Biochemist: This site on a bacterial PIN domain-containing protein mixes nonpolar side chains with glutamates. How does a binder cover the greasy parts while accommodating the charges? Here is the target: MKKLKLYLDTSVLNFYYADSLPKEKEVTQELFREIKSKTYEAFISSIVIEEISKASEAKQKALVSLIEKYNLMPLEIDEEIENLSKLYIQNRIIPQKYEADAVHIAVAVINDLDVIVSWNFEHIVKLKTKLAVNGINKMQGYKEIEIYSPMEVIEL

And here is the starting minibinder, 65 residues long: SVRRARRQYRRSAMRLDRRVGENLEKADEAERAGEDPEIVREFRRPAATLAELAAILRRQEAALN

The predicted pose of the binder on its target:
């Protein structure tokens, strides 16, 4: 079977260290073990890098070490990705205040990834979001995308 | 493939270098305009992080089989 290509938003990296949410932390760490063992190909983007660059110095070091340890490949944001993300906002799928969430989805779609993986249940991991972005994706000639939390992705 | 992964790491590192330059240019411009030193630092801080990540990606490219 072909190896799944996963897009990880910033929340997945943050939850690796989330001591206050031990179940989610454990699931997230299992996802990274499966990435290390080459079960999946894992991608992030320059939006994730921008969010990391604005965090505290201690948080930056912790998140940068994850990128290095797990060989997370960052994808670039280009005009095509920006245009698709604007469509998600214009169609009121993602609120304009949370425009980065629209960019996370558009990056994964334009790069033909298989699954968006996120702990963001507010805007990303929602049935309505998946159905609405895939309606636009189909109309624009892009493939449909799957959206899951790490809980649904891990094999254990 | 390894060749595709090398190209992706290299392209990503090059784009990070460009983002570093853009942030430093904005910082220099803000400094010349007499902006608050905190505003200047807000441009410079991301540049340092992006430069570190660019170096990491180049090491990871070099480590591919």
């Amino acid at each position: 079977m072909k190896k799944l290509k996963l897009y990880l938003d910033t929340s997945v990296l943050n939850f690796y260290y989330a001591d206050s949410l031990p179940k989610e932390k454990e699931v997230t760490q299992e996802l990274f073990r499966e990435i290390k063992s080459k079960t999946y190909e894992a991608f992030i983007s320059s939006i994730v890098i921008e969010e990391i660059s604005k965090a505290s110095e201690a948080k930056q070091k912790a998140l940068v070490s994850l990128i290095e340890k797990y060989n997370l490949m960052p994808l670039e944001i280009d005009e095509e990705i920006e245009n698709l993300s604007k469509l998600y906002i214009q169609n009121r799928i993602i609120p304009q205040k949370y425009e980065a969430d629209a960019v996370h989805i558009a990056v994964a779609v334009i790069n033909d990834l298989d699954v968006i993986v996120s702990w963001n249940f507010e805007h990303i991991v929602k049935l309505k979001t998946k159905l609405a972005v895939n309606g636009i994706n189909k109309m624009q000639g892009y493939k449909e995308i799957e959206i899951y939390s790490p809980m649904e992705v891990i094999e254990l | 493939s390894v060749r595709r992964a090398r190209r992706q790491y290299r392209r990503s590192a090059m784009r990070l270098d460009r983002r570093v330059g853009e942030n430093l240019e904005k910082a220099d411009e803000a400094e010349r305009a007499g902006e608050d030193p905190e505003i200047v630092r807000e441009f410079r801080r991301p540049a340092a992080t992006l430069a570190e990540l660019a170096a990491i990606l180049r090491r990871q490219e070099a480590a591919l089989n």

Structural biologist: It approaches with two helices, the first lying mainly along a target strand and loop, the second mainly against target helices. Every structure and binding effect here is computed, not measured. All edits are to the binder, each on the best design so far.

Biochemist: Is the interaction likely to be reinforced by arginine 11 to alanine together with glutamine 60 to glycine?

Structural biologist: No, likely undermined. Binder Arg11 only grazes target Glu76, but binder Gln60 hydrogen-bonds to target Asn71 and the backbone of Ile67 and Glu68. The variant cannot be placed reliably. Glycine gives up those bonds and may loosen the helix, though the edits aren't separated.

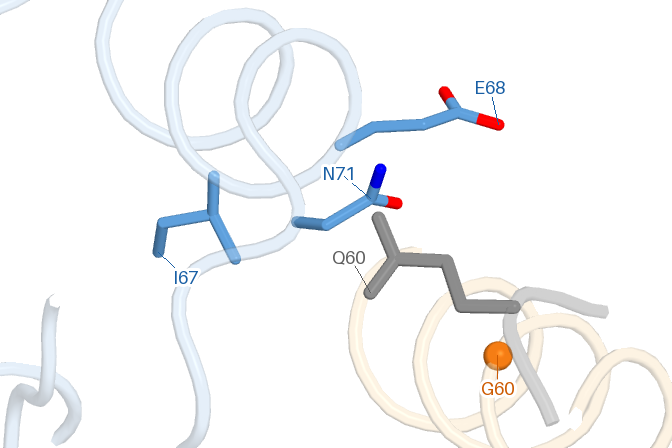
Glutamine 60 to glycine, with the old side chain gray, the new residue orange, and target Ile67, Glu68 and Asn71 blue. Throughout, dashed lines are the polar contacts of just the one model drawn; the text follows the consensus of the predictions, so the two can differ.

Biochemist: Is isoleucine 56 to lysine likely to strengthen binding?

Structural biologist: No, the prediction is weaker binding. Ile56, on the binder's second helix, rests against target Glu68, and with lysine no dependable arrangement emerges. Nonpolar contact with the glutamate's stem may matter more than an opposite charge.

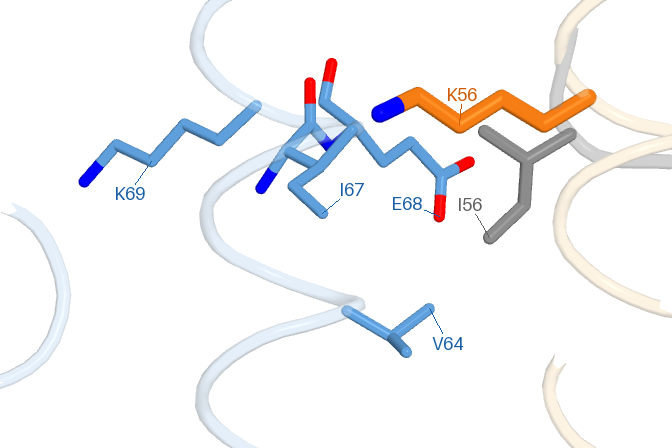
Isoleucine 56 to lysine, beside target Val64, Ile67, Glu68 and Lys69.

Biochemist: Is the glutamine 60 to histidine variant an improvement over the best design so far?

Structural biologist: No, it's predicted to be on par. Histidine keeps the hydrogen bond to target Asn71 but loses those to the backbone, while binder Glu52 gains contact with target Val64. The backbone bonds may be dispensable.

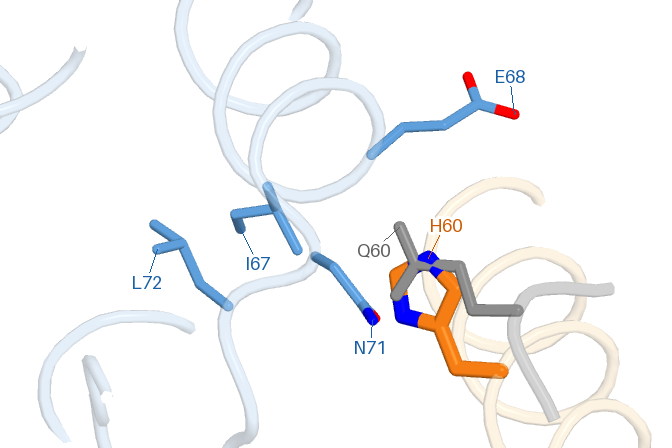
Glutamine 60 to histidine, beside target Ile67, Glu68, Asn71 and Leu72.

Biochemist: Tell me plainly whether serine 12 to alanine helps or harms binding.

Structural biologist: Neither, really, as modelled. Ser12, on the binder's first helix, hydrogen-bonds to target Glu76 and the backbone of Pro74. Alanine simply leans on that proline, apparently a fair exchange.

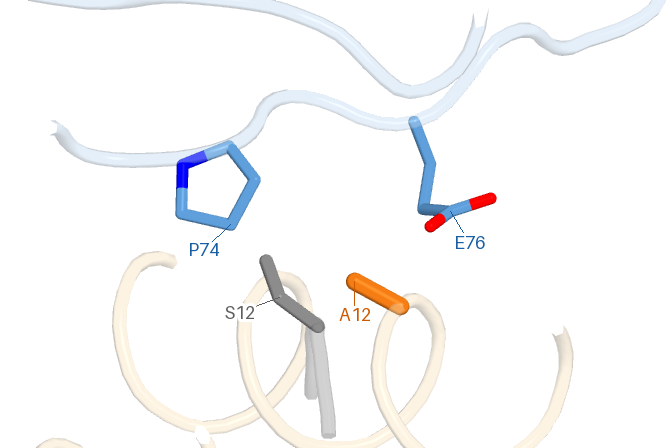
Serine 12 to alanine, beside target Pro74 and Glu76.

Biochemist: Is tyrosine 9 to serine likely to reinforce the interaction?

Structural biologist: No, it's expected to undermine it. Binder Tyr9 lies against Met73 on the target strand, and the serine variant has no trustworthy placement. Serine is presumably too small and polar to replace the ring.

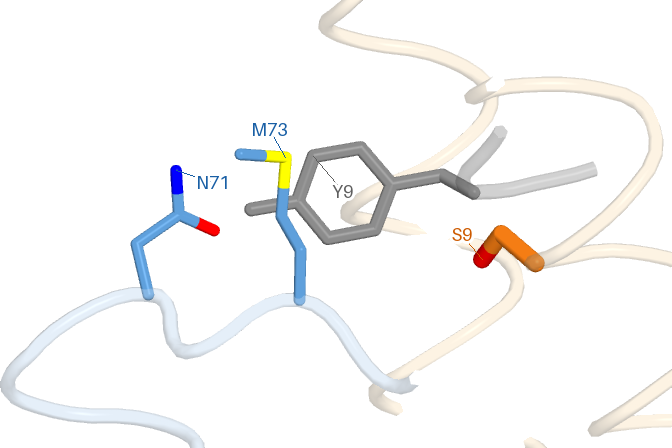
Tyrosine 9 to serine, beside target Asn71 and Met73.

Biochemist: Is leucine 53 to tryptophan likely to strengthen binding?

Structural biologist: No, modelled binding weakens. Binder Leu53 nestles against target Ile49 and Ile67, and with tryptophan the docking becomes uncertain. The large ring is probably too bulky for that spot.

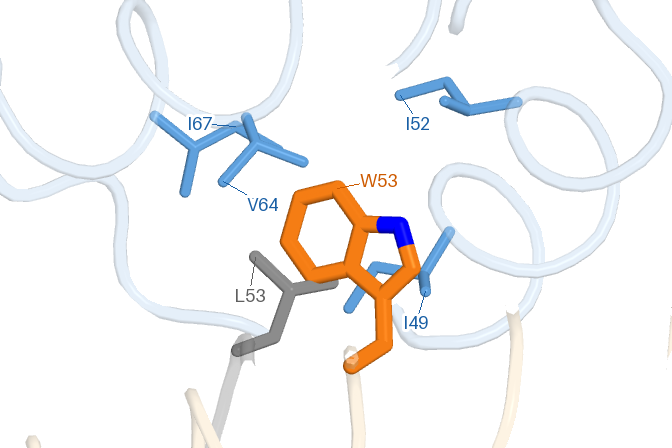
Leucine 53 to tryptophan, beside target Ile49, Ile52, Val64 and Ile67.

Biochemist: Is serine 12 to threonine, with arginine 19 to leucine, an improvement?

Structural biologist: No, it's computed to be level. Threonine trades serine's hydrogen bonds for contact with target Pro74. Leucine gives up a salt bridge to target Glu50 and hardly reaches it. Binder Gln8 gains a hydrogen bond to the backbone of target Glu76, which may compensate.

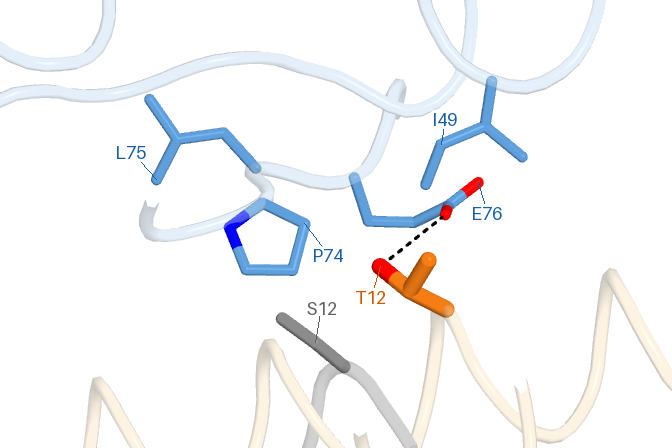
Serine 12 to threonine, beside target Ile49, Pro74, Leu75 and Glu76.

Biochemist: Does glutamine 8 to serine, with leucine 53 to lysine, help or harm?

Structural biologist: It harms predicted binding. Binder Gln8 lies against target Met73 and Leu75, and binder Leu53 against target Ile49 and Ile67. The variant finds no convincing position. Burying a charge among isoleucines should be costly, but shortening the glutamine could contribute too.

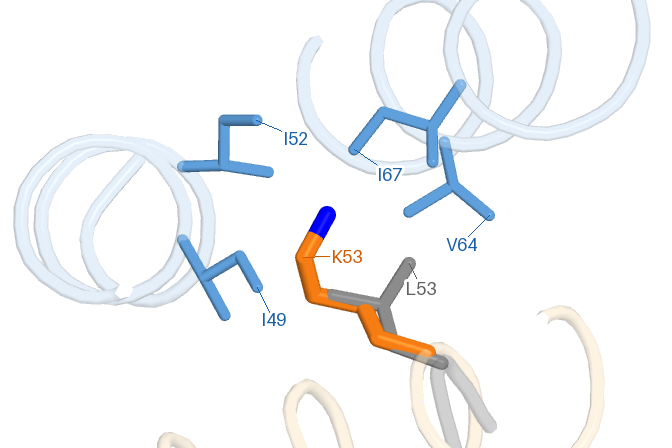
Leucine 53 to lysine, with the variant laid onto the earlier design's pose, beside target Ile49, Ile52, Val64 and Ile67.

Biochemist: Is the interaction likely to be reinforced by glutamate 52 to asparagine?

Structural biologist: No, the prediction leaves it as is. Either side chain just brushes target Val64. The starting sequence remains the best design so far.

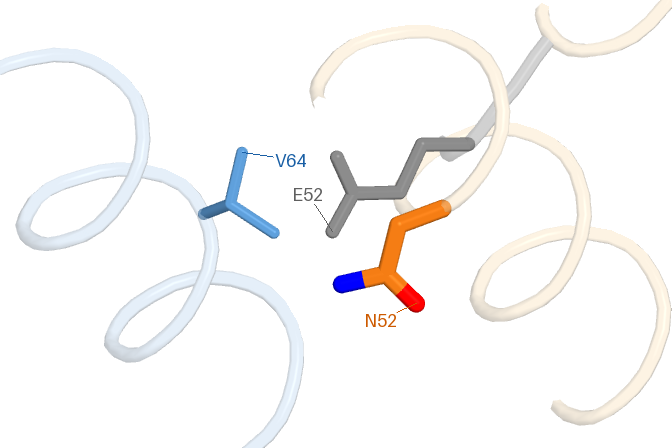
Glutamate 52 to asparagine, beside target Val64.

Biochemist: Is arginine 45 to valine likely to strengthen binding?

Structural biologist: Yes, by a large predicted margin, and it's carried forward. Arg45, on the binder's second helix, only skims target Ser53 and Gln60. Valine settles against target Glu57, and binder Glu52 meets target Val64. A compact side chain may let the helix seat better, though these contacts hardly explain so large a gain.

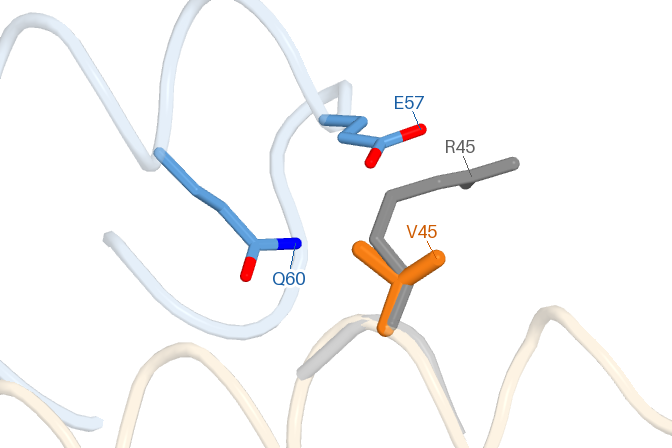
Arginine 45 to valine, with the old binder laid onto the new pose, beside target Glu57 and Gln60.

Biochemist: With binder Val45 in place, is isoleucine 56 to lysine an improvement?

Structural biologist: No, it's predicted to be a large step backward. Isoleucine again sits against target Glu68, and lysine again leaves the binder's position unresolved. That strengthens the case for a nonpolar side chain here.

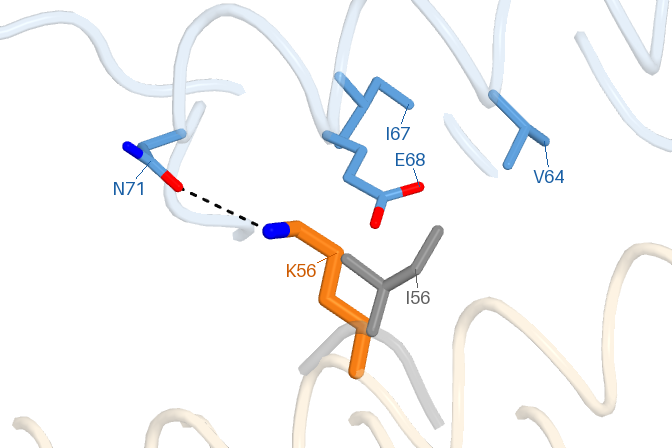
Isoleucine 56 to lysine, beside target Val64, Ile67, Glu68 and Asn71.

Biochemist: Tell me plainly whether arginine 19 to proline helps or harms.

Structural biologist: Neither, in the prediction. The salt bridge to target Glu50 goes, proline makes no lasting contact, and binder Ser12 gains contact with target Pro74. That bridge seems to be worth little, though proline is generally risky in a helix.

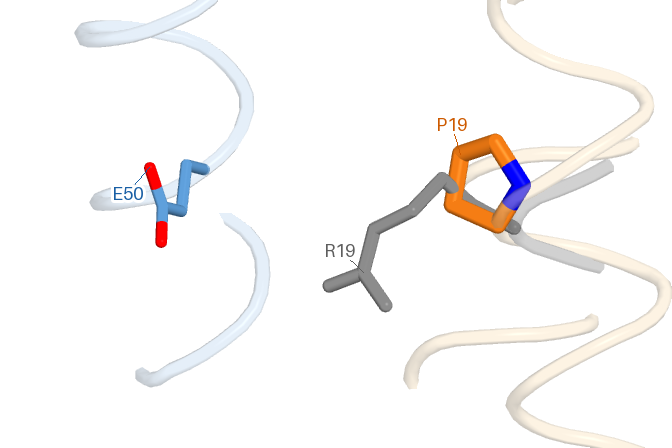
Arginine 19 to proline, beside target Glu50.

Biochemist: Is proline 46 to threonine likely to reinforce the interaction?

Structural biologist: No, it's expected to stay much the same. Binder Pro46 scarcely meets target Ser53 and Gln60, whereas threonine hydrogen-bonds to that serine's backbone and to the glutamine. The binder's own Gln60 also bonds to the backbone of target Ile67. The new bonds may only repay the cost of displacing water.

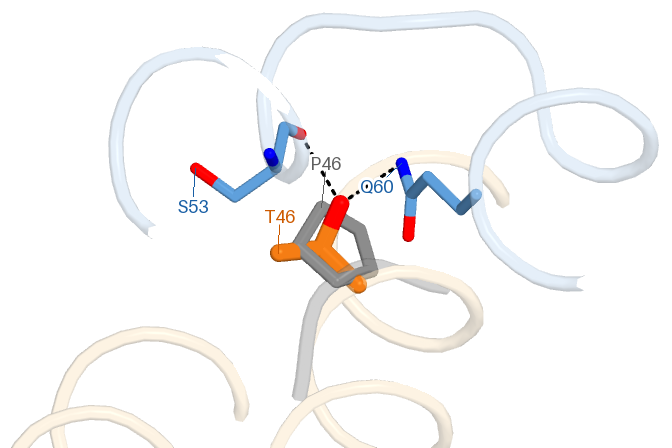
Proline 46 to threonine, beside target Ser53 and Gln60.

Biochemist: Is arginine 19 to methionine, with proline 46 to valine, likely to strengthen binding?

Structural biologist: Yes, predicted binding improves, and both edits are kept. Methionine loses the bridge to target Glu50 and finds no stable partner, while valine rests on target Ser53, which proline scarcely reaches. That snugger fit is a plausible cause, but no variant isolates either edit.

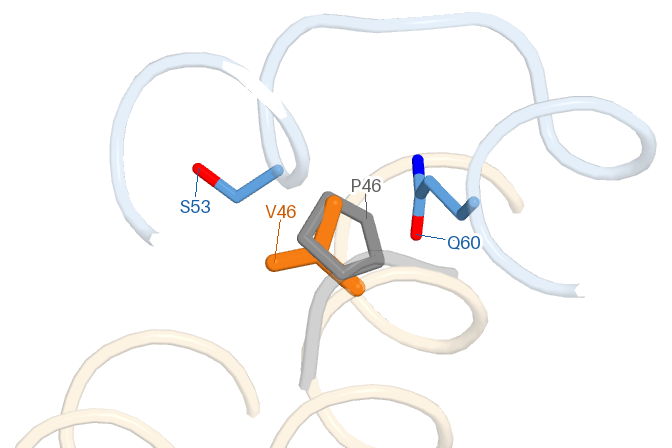
Proline 46 to valine, beside target Ser53 and Gln60.

Biochemist: Is the leucine 16 to valine variant an improvement over that design?

Structural biologist: No, it's modelled as on par. Valine engages target Ile49, which leucine only grazes. Binder Met19 also reaches that isoleucine, and binder Tyr9 and Ser12 meet target Pro74. But binder Thr49 loses its hydrogen bond to target Gln60, and binder Glu52 leaves target Val64. One helix's gains seem to cancel the other's losses.

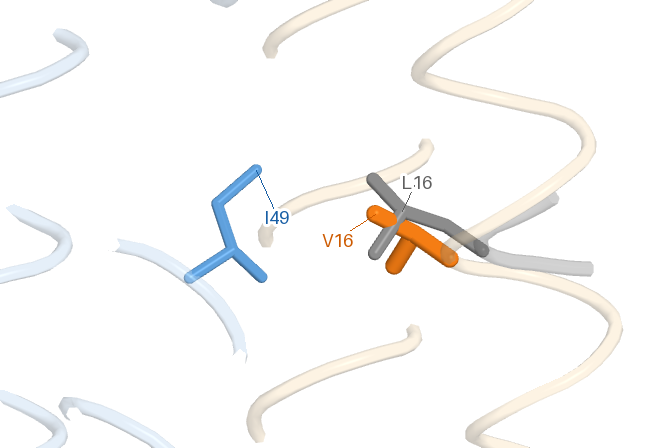
Leucine 16 to valine, beside target Ile49.

Biochemist: Does arginine 15 to leucine help or harm?

Structural biologist: It harms computed binding. Binder Arg15 forms a salt bridge with target Glu76, whereas leucine merely lies against target Ser46 and Glu76. Binder Arg18 takes over the bridge, and binder Ser12 meets target Pro74 but loses its bond to Glu76. Binder Thr49 also loses packing against target Gln60, and binder Arg4 nears the like-charged target Lys5. Arginine probably suits this acidic loop better.

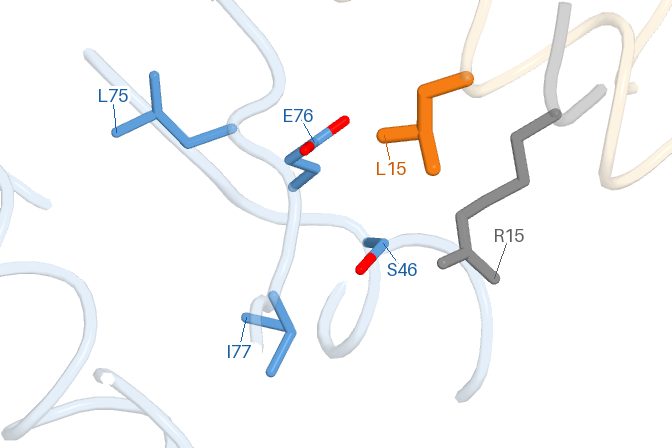
Arginine 15 to leucine, beside target Ser46, Leu75, Glu76 and Ile77.

Biochemist: Is the interaction likely to be reinforced by leucine 57 to phenylalanine?

Structural biologist: Yes, it's predicted to be reinforced, and the edit is kept. Binder Leu57 contacts target Pro74, while phenylalanine spans target Ile49, Ile67 and Pro74. Binder Tyr9 and Ser12 also close on that proline. The ring appears to fill nonpolar space that leucine leaves open.

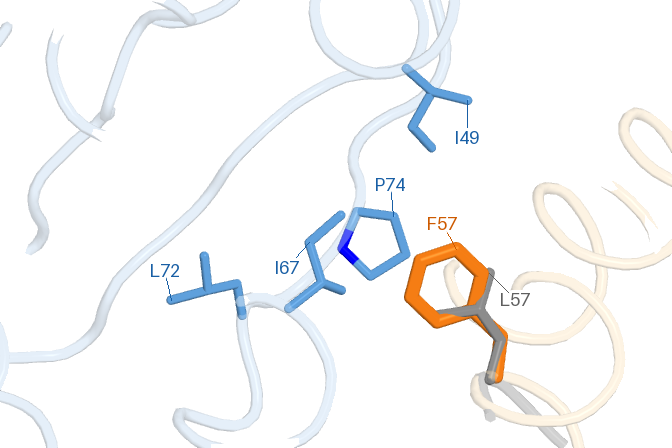
Leucine 57 to phenylalanine, beside target Ile49, Ile67, Leu72 and Pro74.

Biochemist: Is arginine 41 to histidine, with phenylalanine 57 to isoleucine, likely to strengthen binding?

Structural biologist: No, it's predicted to weaken it greatly. Histidine loses arginine's salt bridge to target Glu57, and isoleucine keeps target Pro74 but loses Ile49 and Ile67. Binder Gln8, Ser12 and Gln60 gain contacts with target Met73, Glu76 and Asn71, respectively, evidently without making up the difference. Either edit, or both, could be responsible.

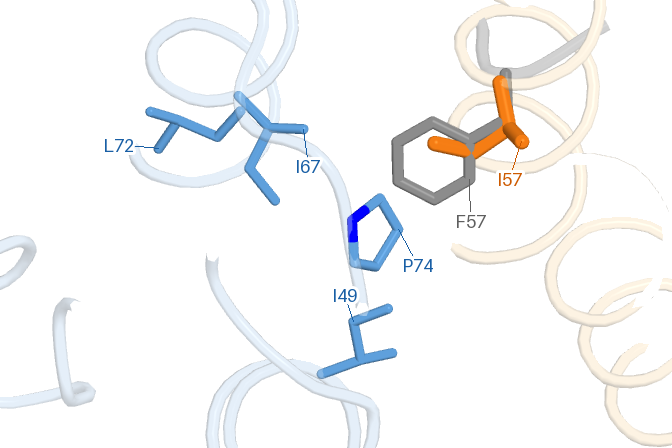
Phenylalanine 57 to isoleucine, beside target Ile49, Ile67, Leu72 and Pro74.

Biochemist: Which design comes out best overall?

Structural biologist: The one carrying arginine 19 to methionine, arginine 45 to valine, proline 46 to valine and leucine 57 to phenylalanine. Its predicted binding is far better than the start's, and its interface is modelled with confidence. Its sequence is: SVRRARRQYRRSAMRLDRMVGENLEKADEAERAGEDPEIVREFRVVAATLAELAAIFRRQEAALN

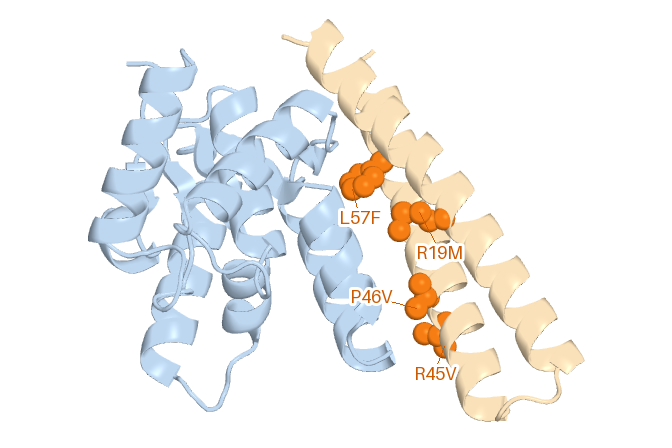
The whole final complex, with the target pale blue, the binder pale orange, and side chains that differ from the start as orange spheres.

Biochemist: So what does this target want from a binder?

Structural biologist: The predictions favor a nonpolar center on the binder's second helix: Leu53 and Phe57 over target Ile49 and Ile67, with Ile56 against target Glu68. They favor compact valine at binder position 45 and, less certainly, at 46. On the first helix, they favor Tyr9 against target Met73 and Arg15 paired with target Glu76. Binder Arg41 facing target Glu57, and a hydrogen-bonding side chain at binder position 60 facing target Asn71, look worth keeping, though the evidence for needing them comes from paired edits.

Binder positions 12, 16, 19 and 52 tolerate the substitutions tried, and extra hydrogen bonds don't guarantee a gain. The predictions disfavor lysine at binder position 56, tryptophan and perhaps lysine at 53, serine at 9, and leucine at 15.